Interviewer: The target is a DUF5666 domain-containing protein from Burkholderiales.

Target sequence: MDVWSVEGTFQHLVYSPKGTVEGLVIETDGAPAQFVCDGHDPAASAGLDKLKAGQAVVLEGTVAEPSPKGKPAHEVYQLERLVSVDGKPVAPDHKPADVSGTVVRFNYAKHGAPNGVVLDSGDFVHTKPDGLERLGLKLGDTVKAEGDARPLAGGAGRVVEARTVNGKPVAAPRG

Starting minibinder: SLRPFFELLRRDSLTRFRMHLLMRILARAYREEGATEEEVRREFIRRLRRILRKALGEEGAREMMRAMQ

Here is the predicted structure of the unmutated complex.
Amino acid sequence: MDVWSVEGTFQHLVYSPKGTVEGLVIETDGAPAQFVCDGHDPAASAGLDKLKAGQAVVLEGTVAEPSPKGKPAHEVYQLERLVSVDGKPVAPDHKPADVSGTVVRFNYAKHGAPNGVVLDSGDFVHTKPDGLERLGLKLGDTVKAEGDARPLAGGAGRVVEARTVNGKPVAAPRG
Amino acid sequence: SLRPFFELLRRDSLTRFRMHLLMRILARAYREEGATEEEVRREFIRRLRRILRKALGEEGAREMMRAMQ
């Protein structure tokens, strides 16, 4: 998918019925355009809640699929990333990181399956349920994980989308 | 010749977005807001020149417009 660079002036956020941010509207080249983000991906929505009307923004976006359910009030695109606000770059949400610590508890997916571990450092090592099973991690284990990290809500630690744990790959070798 | 213009669109994603948005705005103006064909053509040329000035500067925009005639 071809990613477009987009400049504009922030107007307002767009919300889901559950109250999460699902995107924004900007004015660009004299017209409003909506950019939709995945409301379940905090990385896609990072920084949007801090925007104020009238701020200059640079976005990266792609073409959104047309909705069969109605006529849009303006053009709609997919938001890939908020690049800058008033000329200041927005820091990337994901950074490569090494984390280490001792497992103090499991973390759970919405359906209740364990999907990773929380370390005494406060870091959440996300492995997905099948990755956790393959790794065999237990309470009290020493863990060193490498992956892309972003802050946890509440600020104390990070979530690491683990590529390796203790030198072993988390993803199933498929192909 | 339109080749230099298409080459610009190929390499410059911001210009490509601006052209896409322009075409969508004009289509809505024509279909839903009652703009005449002449009004659409005039607005297209005006906005196209502005887009090209942003992408190529004043002289580059003049050269591109001349080449496209």

Designer: All structures and binding effects here are computed, not measured.

Interviewer: Phe17, on the binder's second helix, rests against the target's Trp4, Val6, Thr28, Phe35 and Tyr77. After F17Y, is the binder predicted to attach better?

Designer: No, far less well. No reliable bound arrangement emerges. The added hydroxyl probably lacks room or a polar partner in this largely hydrophobic patch.

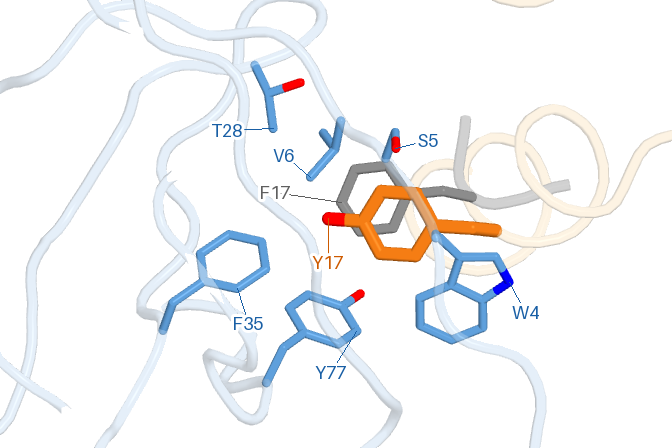
F17Y near the target's Trp4, Val6, Phe35 and Tyr77, with the old side chain gray, the new one orange and target residues blue. In every panel, a dashed line is a polar contact in that particular model; the discussion ignores those that don't recur across predictions.

Interviewer: On the same helix, Leu14 lies against the target's Ser5, Val6 and Glu7. Does L14Q outperform the starting design in the predictions?

Designer: Yes, it does, and becomes the current lead. Gln14 hydrogen-bonds to Ser5 and Glu7, so an amide seems to suit this polar stretch of strand. The binder's Glu32 also gains a salt bridge to the target's Lys71, while its Arg28 loses a hydrogen bond to the target's Pro72 backbone.

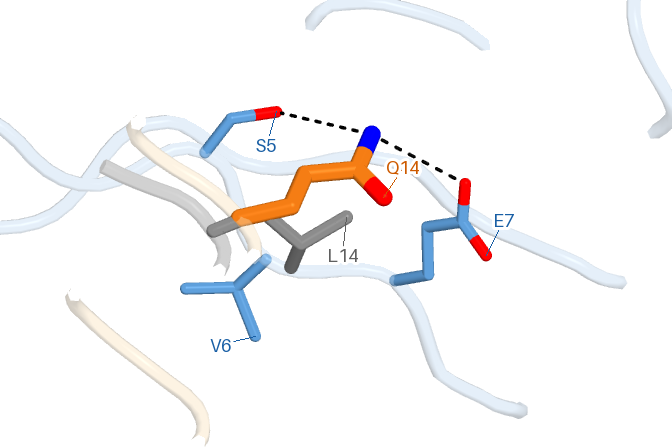
L14Q beside the target's Ser5, Val6 and Glu7.

Interviewer: The binder's Arg24, also on the second helix, leans on the target's Glu75 and forms a salt bridge with it. Does R24L improve computed binding?

Designer: No, it declines sharply, and the binder has no dependable placement. Leucine likely leaves that carboxylate facing a greasy group that cannot hydrogen-bond.

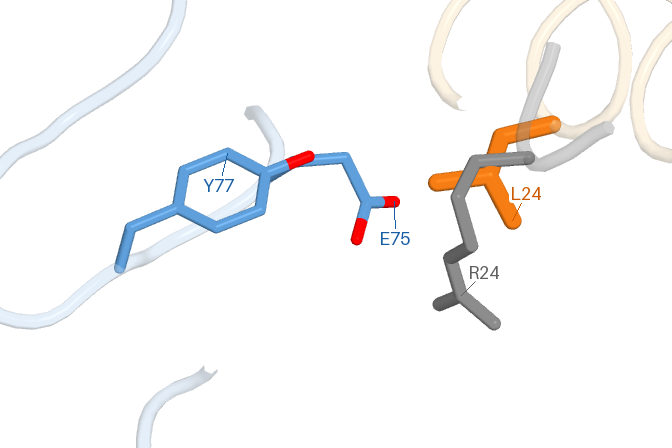
R24L with the target's Glu75 and Tyr77.

Interviewer: In the current lead, Phe17 touches the target's Trp4, Val6, Thr28 and Tyr77. Would the predictions prefer F17I?

Designer: No, they strongly prefer the current lead. The variant's docking is uncertain. Isoleucine is hydrophobic, but its short, branched shape probably cannot replace a flat ring.

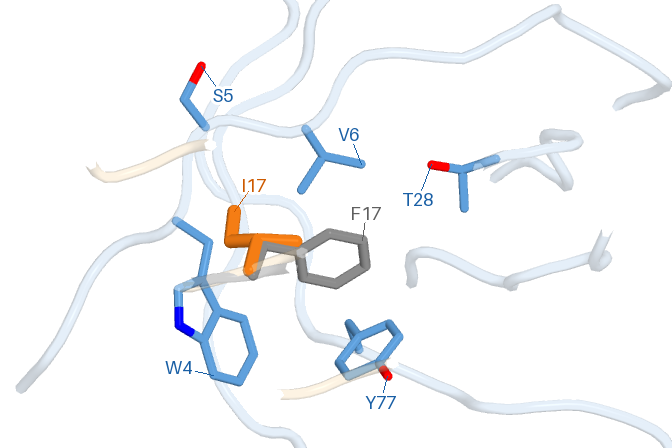
F17I laid onto the earlier design's pose, with the target's Trp4, Val6, Thr28 and Tyr77.

Interviewer: R24N replaces the arginine paired with the target's Glu75. Is the binder expected to attach better?

Designer: No, about as before, so Arg24 stays. Asn24 touches Glu75 without a salt bridge, while the binder's Leu21 reaches the target's Tyr77 and its Arg50 hydrogen-bonds to the target's Asp29 backbone. A small polar group, perhaps helped by those gains, can apparently stand in for the charge.

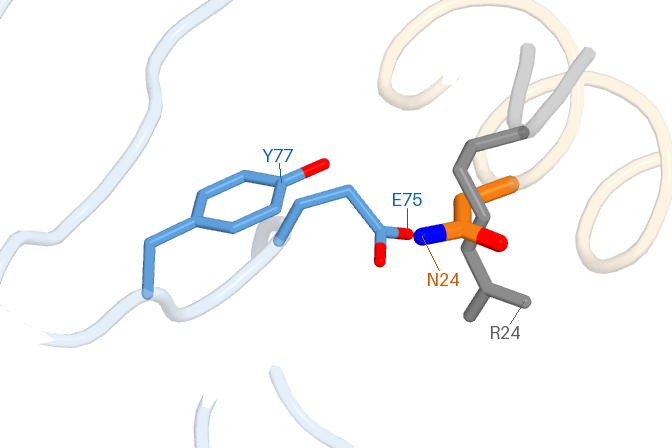
R24N near the target's Glu75 and Tyr77.

Interviewer: The binder's Leu21, midway along the second helix, contacts the target's Thr28 and Glu75. Does L21M outperform the current lead?

Designer: No, it is predicted to underperform. Met21 trades those partners for Ala33 and Tyr77, and the binder's Arg16 fits less closely against the target's Asp2. A slender, flexible chain may cover only part of this site.

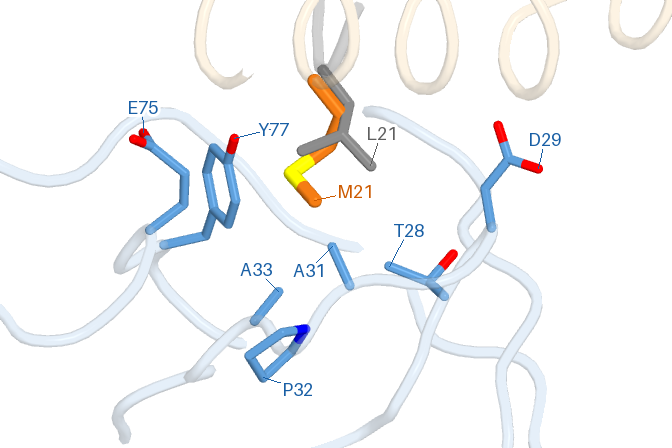
L21M among the target's Thr28, Ala33, Glu75 and Tyr77.

Interviewer: F17R puts arginine where the ring meets the target's Trp4, Val6, Thr28 and Tyr77. Does modelled binding improve?

Designer: No, it falls steeply, with no trustworthy complex. Burying a charge among these uncharged residues is probably costly.

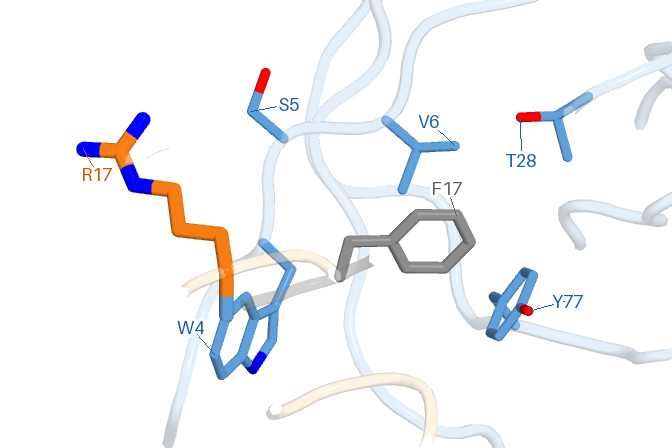
F17R with the target's Trp4, Val6, Thr28 and Tyr77.

Interviewer: Glu32, late in the binder's second helix, forms a salt bridge with the target's Lys71. Would E32D be preferred?

Designer: No, neither is predicted to bind better, and Glu32 stays. The shorter aspartate makes no lasting target contact, which suggests that this bridge contributes little.

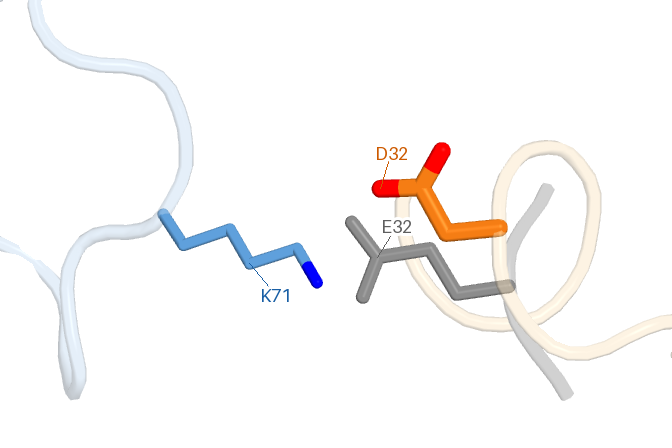
E32D near the target's Lys71.

Interviewer: With R24H, histidine replaces the arginine bridging to the target's Glu75. Is attachment predicted to be better?

Designer: No, it is weaker. His24 touches Glu75 without the bridge, and the binder's Arg16 loosens against the target's Asp2. Asparagine also lost the bridge, so the contacts don't fully explain this; the stiff ring may fit less comfortably.

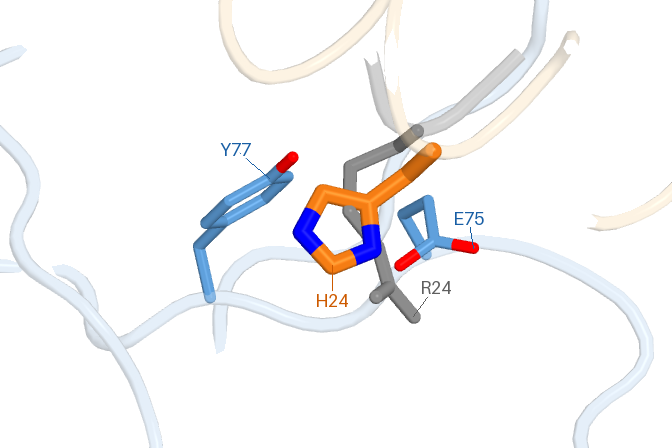
R24H beside the target's Glu75 and Tyr77.

Interviewer: Arg47, on the binder's third helix, only grazes the target's Asp29 in the current lead. Does R47F come out ahead in the predictions?

Designer: No, they perform alike, so Arg47 stays. Phe47 is just as marginal a contact. Elsewhere, the binder's Leu21 reaches the target's Tyr77 and its Arg24 hydrogen-bonds to the target's Val76 backbone, while its Arg16 eases away from the target's Asp2. These small changes may cancel.

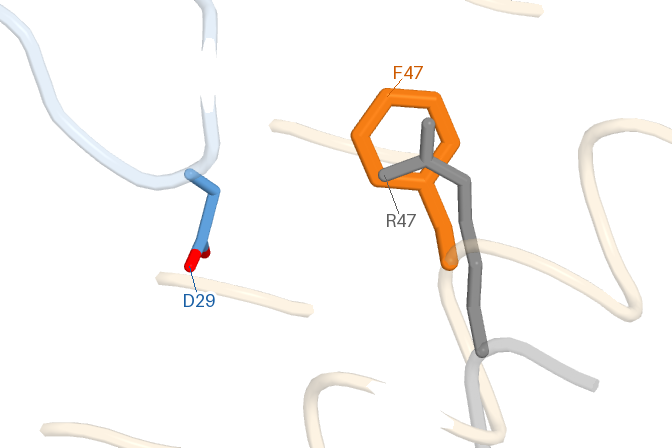
R47F near the target's Asp29.

Interviewer: L21F replaces the leucine lying against the target's Thr28 and Glu75. Does computed binding improve?

Designer: Yes, greatly, and the current lead now carries L14Q and L21F. Phe21 keeps both partners and adds Ala31, Ala33 and Tyr77, and the binder's Arg28 regains its hydrogen bond to the target's Pro72 backbone. The broad ring seems to fill space that leucine left empty.

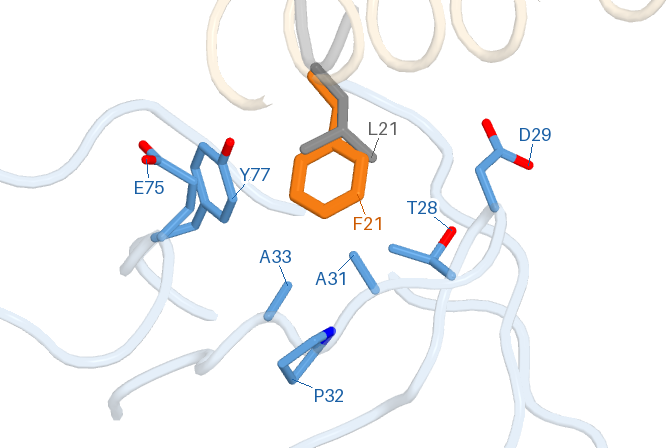
L21F among the target's Thr28, Ala31, Ala33, Glu75 and Tyr77.

Interviewer: Alongside Phe21, the binder's Phe17 still contacts the target's Trp4, Val6, Thr28 and Tyr77. Would F17Y be preferred in this setting?

Designer: No, the current lead is predicted to bind far better. Again the variant has no convincing placement, suggesting that the hydroxyl is a problem with either neighbor at position 21.

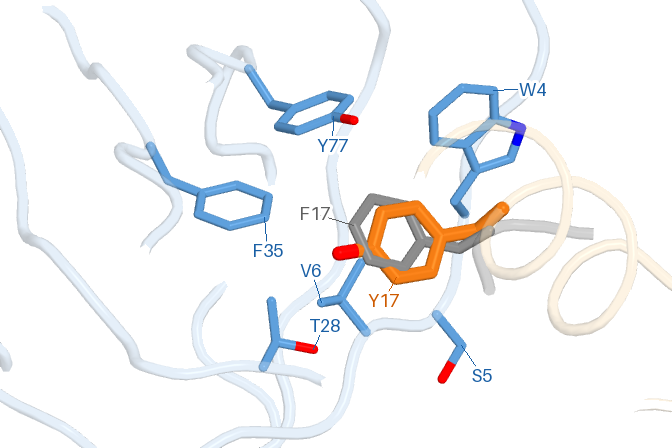
F17Y with the target's Trp4, Val6, Thr28, Phe35 and Tyr77.

Interviewer: The binder's Phe21 covers the target's Thr28, Ala31, Ala33, Glu75 and Tyr77. After F21Y, is it expected to attach better?

Designer: No, much less well. Yet Tyr21 keeps those contacts, adds Asp29 and hydrogen-bonds to the backbone of Ala31 and Pro32. The contacts don't explain the drop. Perhaps stripping water from the hydroxyl costs more than the new bonds repay.

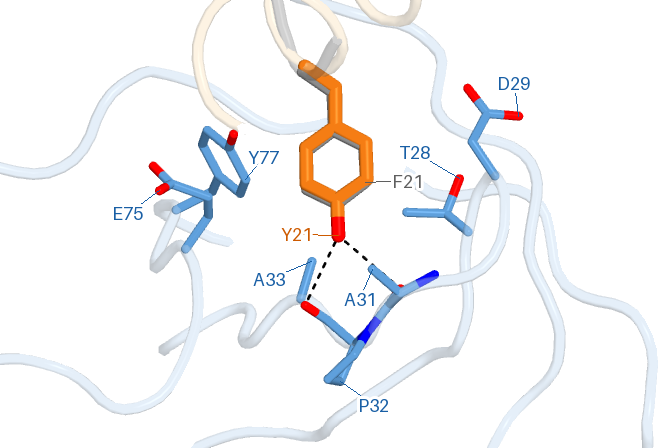
F21Y with the target's Thr28, Asp29, Ala31, Pro32, Ala33, Glu75 and Tyr77.

Interviewer: F17M swaps the ring on the target's Trp4, Val6, Thr28 and Tyr77 for a flexible chain. Does it outperform the current lead?

Designer: No, it is predicted to underperform badly. The binder shifts, and Met17 keeps Trp4 and Tyr77 but exchanges Val6 and Thr28 for Asp2 and Val63. The binder's Gln14 finds new backbone partners, but its Ser13 loses the hydrogen bond to the target's Ser5, and its Arg18 the salt bridge to the target's Glu7. Phenylalanine's shape likely holds the helix in register.

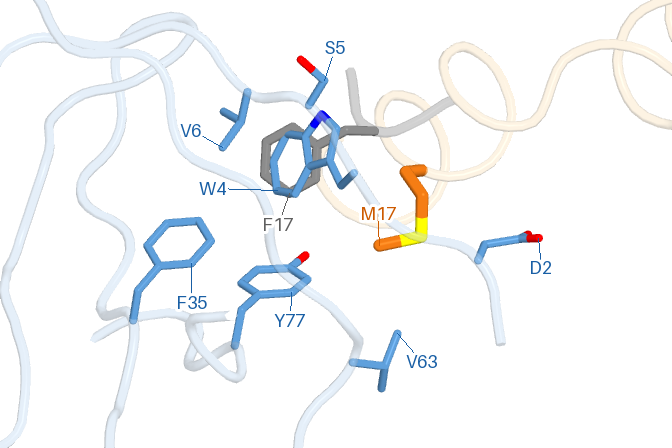
F17M with the target's Asp2, Trp4, Val6, Val63 and Tyr77.

Interviewer: In the current lead, the binder's Arg47 hydrogen-bonds to the backbone of the target's Asp29. Does R47Y improve modelled binding?

Designer: No, it declines. Tyr47 merely brushes Asp29. Losing the hydrogen bond may be the cost, since phenylalanine was tolerated when arginine only grazed that residue.

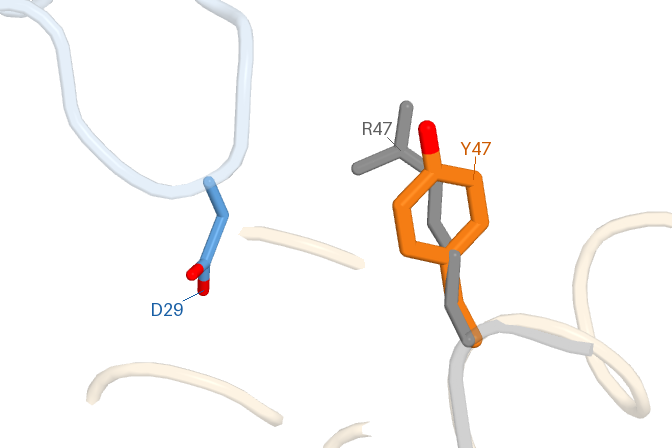
R47Y near the target's Asp29.

Interviewer: F21V puts valine where the ring spans the target's Thr28, Ala31, Ala33, Glu75 and Tyr77. Would the predictions prefer it?

Designer: No, they favor the current lead by a wide margin. No well-defined complex emerges. Valine is probably too short to fill the site, and it also favors helices less.

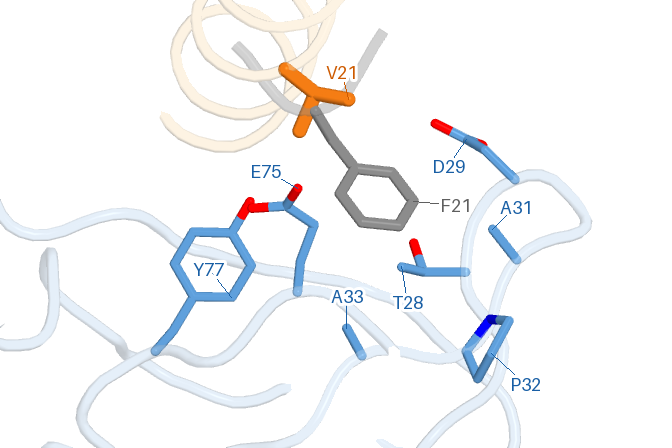
F21V among the target's Thr28, Ala31, Ala33, Glu75 and Tyr77.

Interviewer: Arg28, on the binder's second helix, forms a salt bridge with the target's Glu75 and a hydrogen bond to its Pro72 backbone. After R28S, is attachment predicted to be better?

Designer: No, it is weaker. Ser28 has no persistent target contact, although the binder's Phe17 now touches the target's Phe35. Serine presumably lacks the reach and charge to hold this loop.

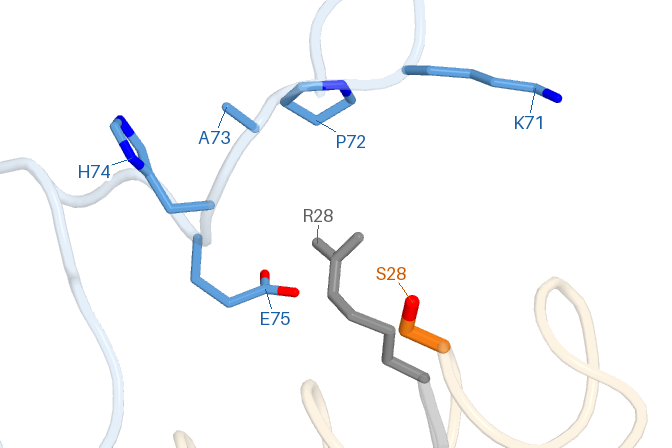
R28S beside the target's loop from Lys71 to Glu75.

Interviewer: Which design is best overall?

Designer: The one carrying L14Q and L21F. It is predicted to bind far better than the start, with a confidently modelled interface.

Final sequence: SLRPFFELLRRDSQTRFRMHFLMRILARAYREEGATEEEVRREFIRRLRRILRKALGEEGAREMMRAMQ

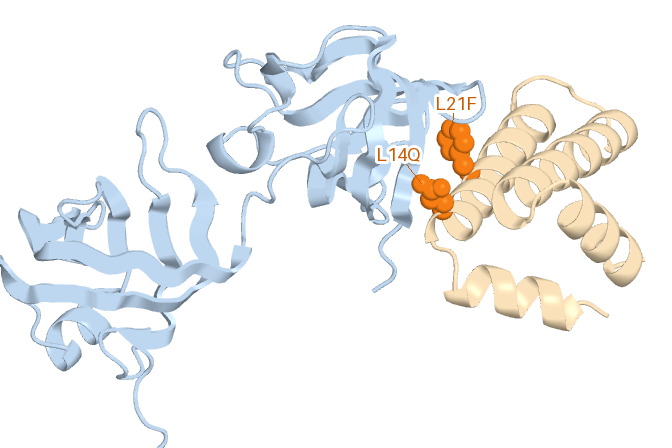
The final complex, with the target pale blue, the binder pale orange and the side chains that differ from the start as orange spheres.

Interviewer: What does this target want from a binder?

Designer: The predictions favor phenylalanines at binder positions 17 and 21, a helical turn apart. The first sits on the target's Trp4, Val6, Thr28 and Tyr77, and the second extends over its Ala31, Ala33 and Glu75. Tyrosine fares poorly at both, as do isoleucine, methionine and arginine at 17 and the smaller or slimmer side chains tried at 21.

Around that core, they favor polar groups: glutamine at binder position 14 by the target's Ser5, arginine at 28 for its Pro72 and Glu75, and arginine at 47 where it can reach the Asp29 backbone. Binder position 24 accepts arginine or asparagine, with histidine and especially leucine to be avoided, while the salt bridge from position 32 appears dispensable. The binder's Ser13, Arg16, Arg18, His20 and Lys54 also make polar contacts in the model, but their importance is untested.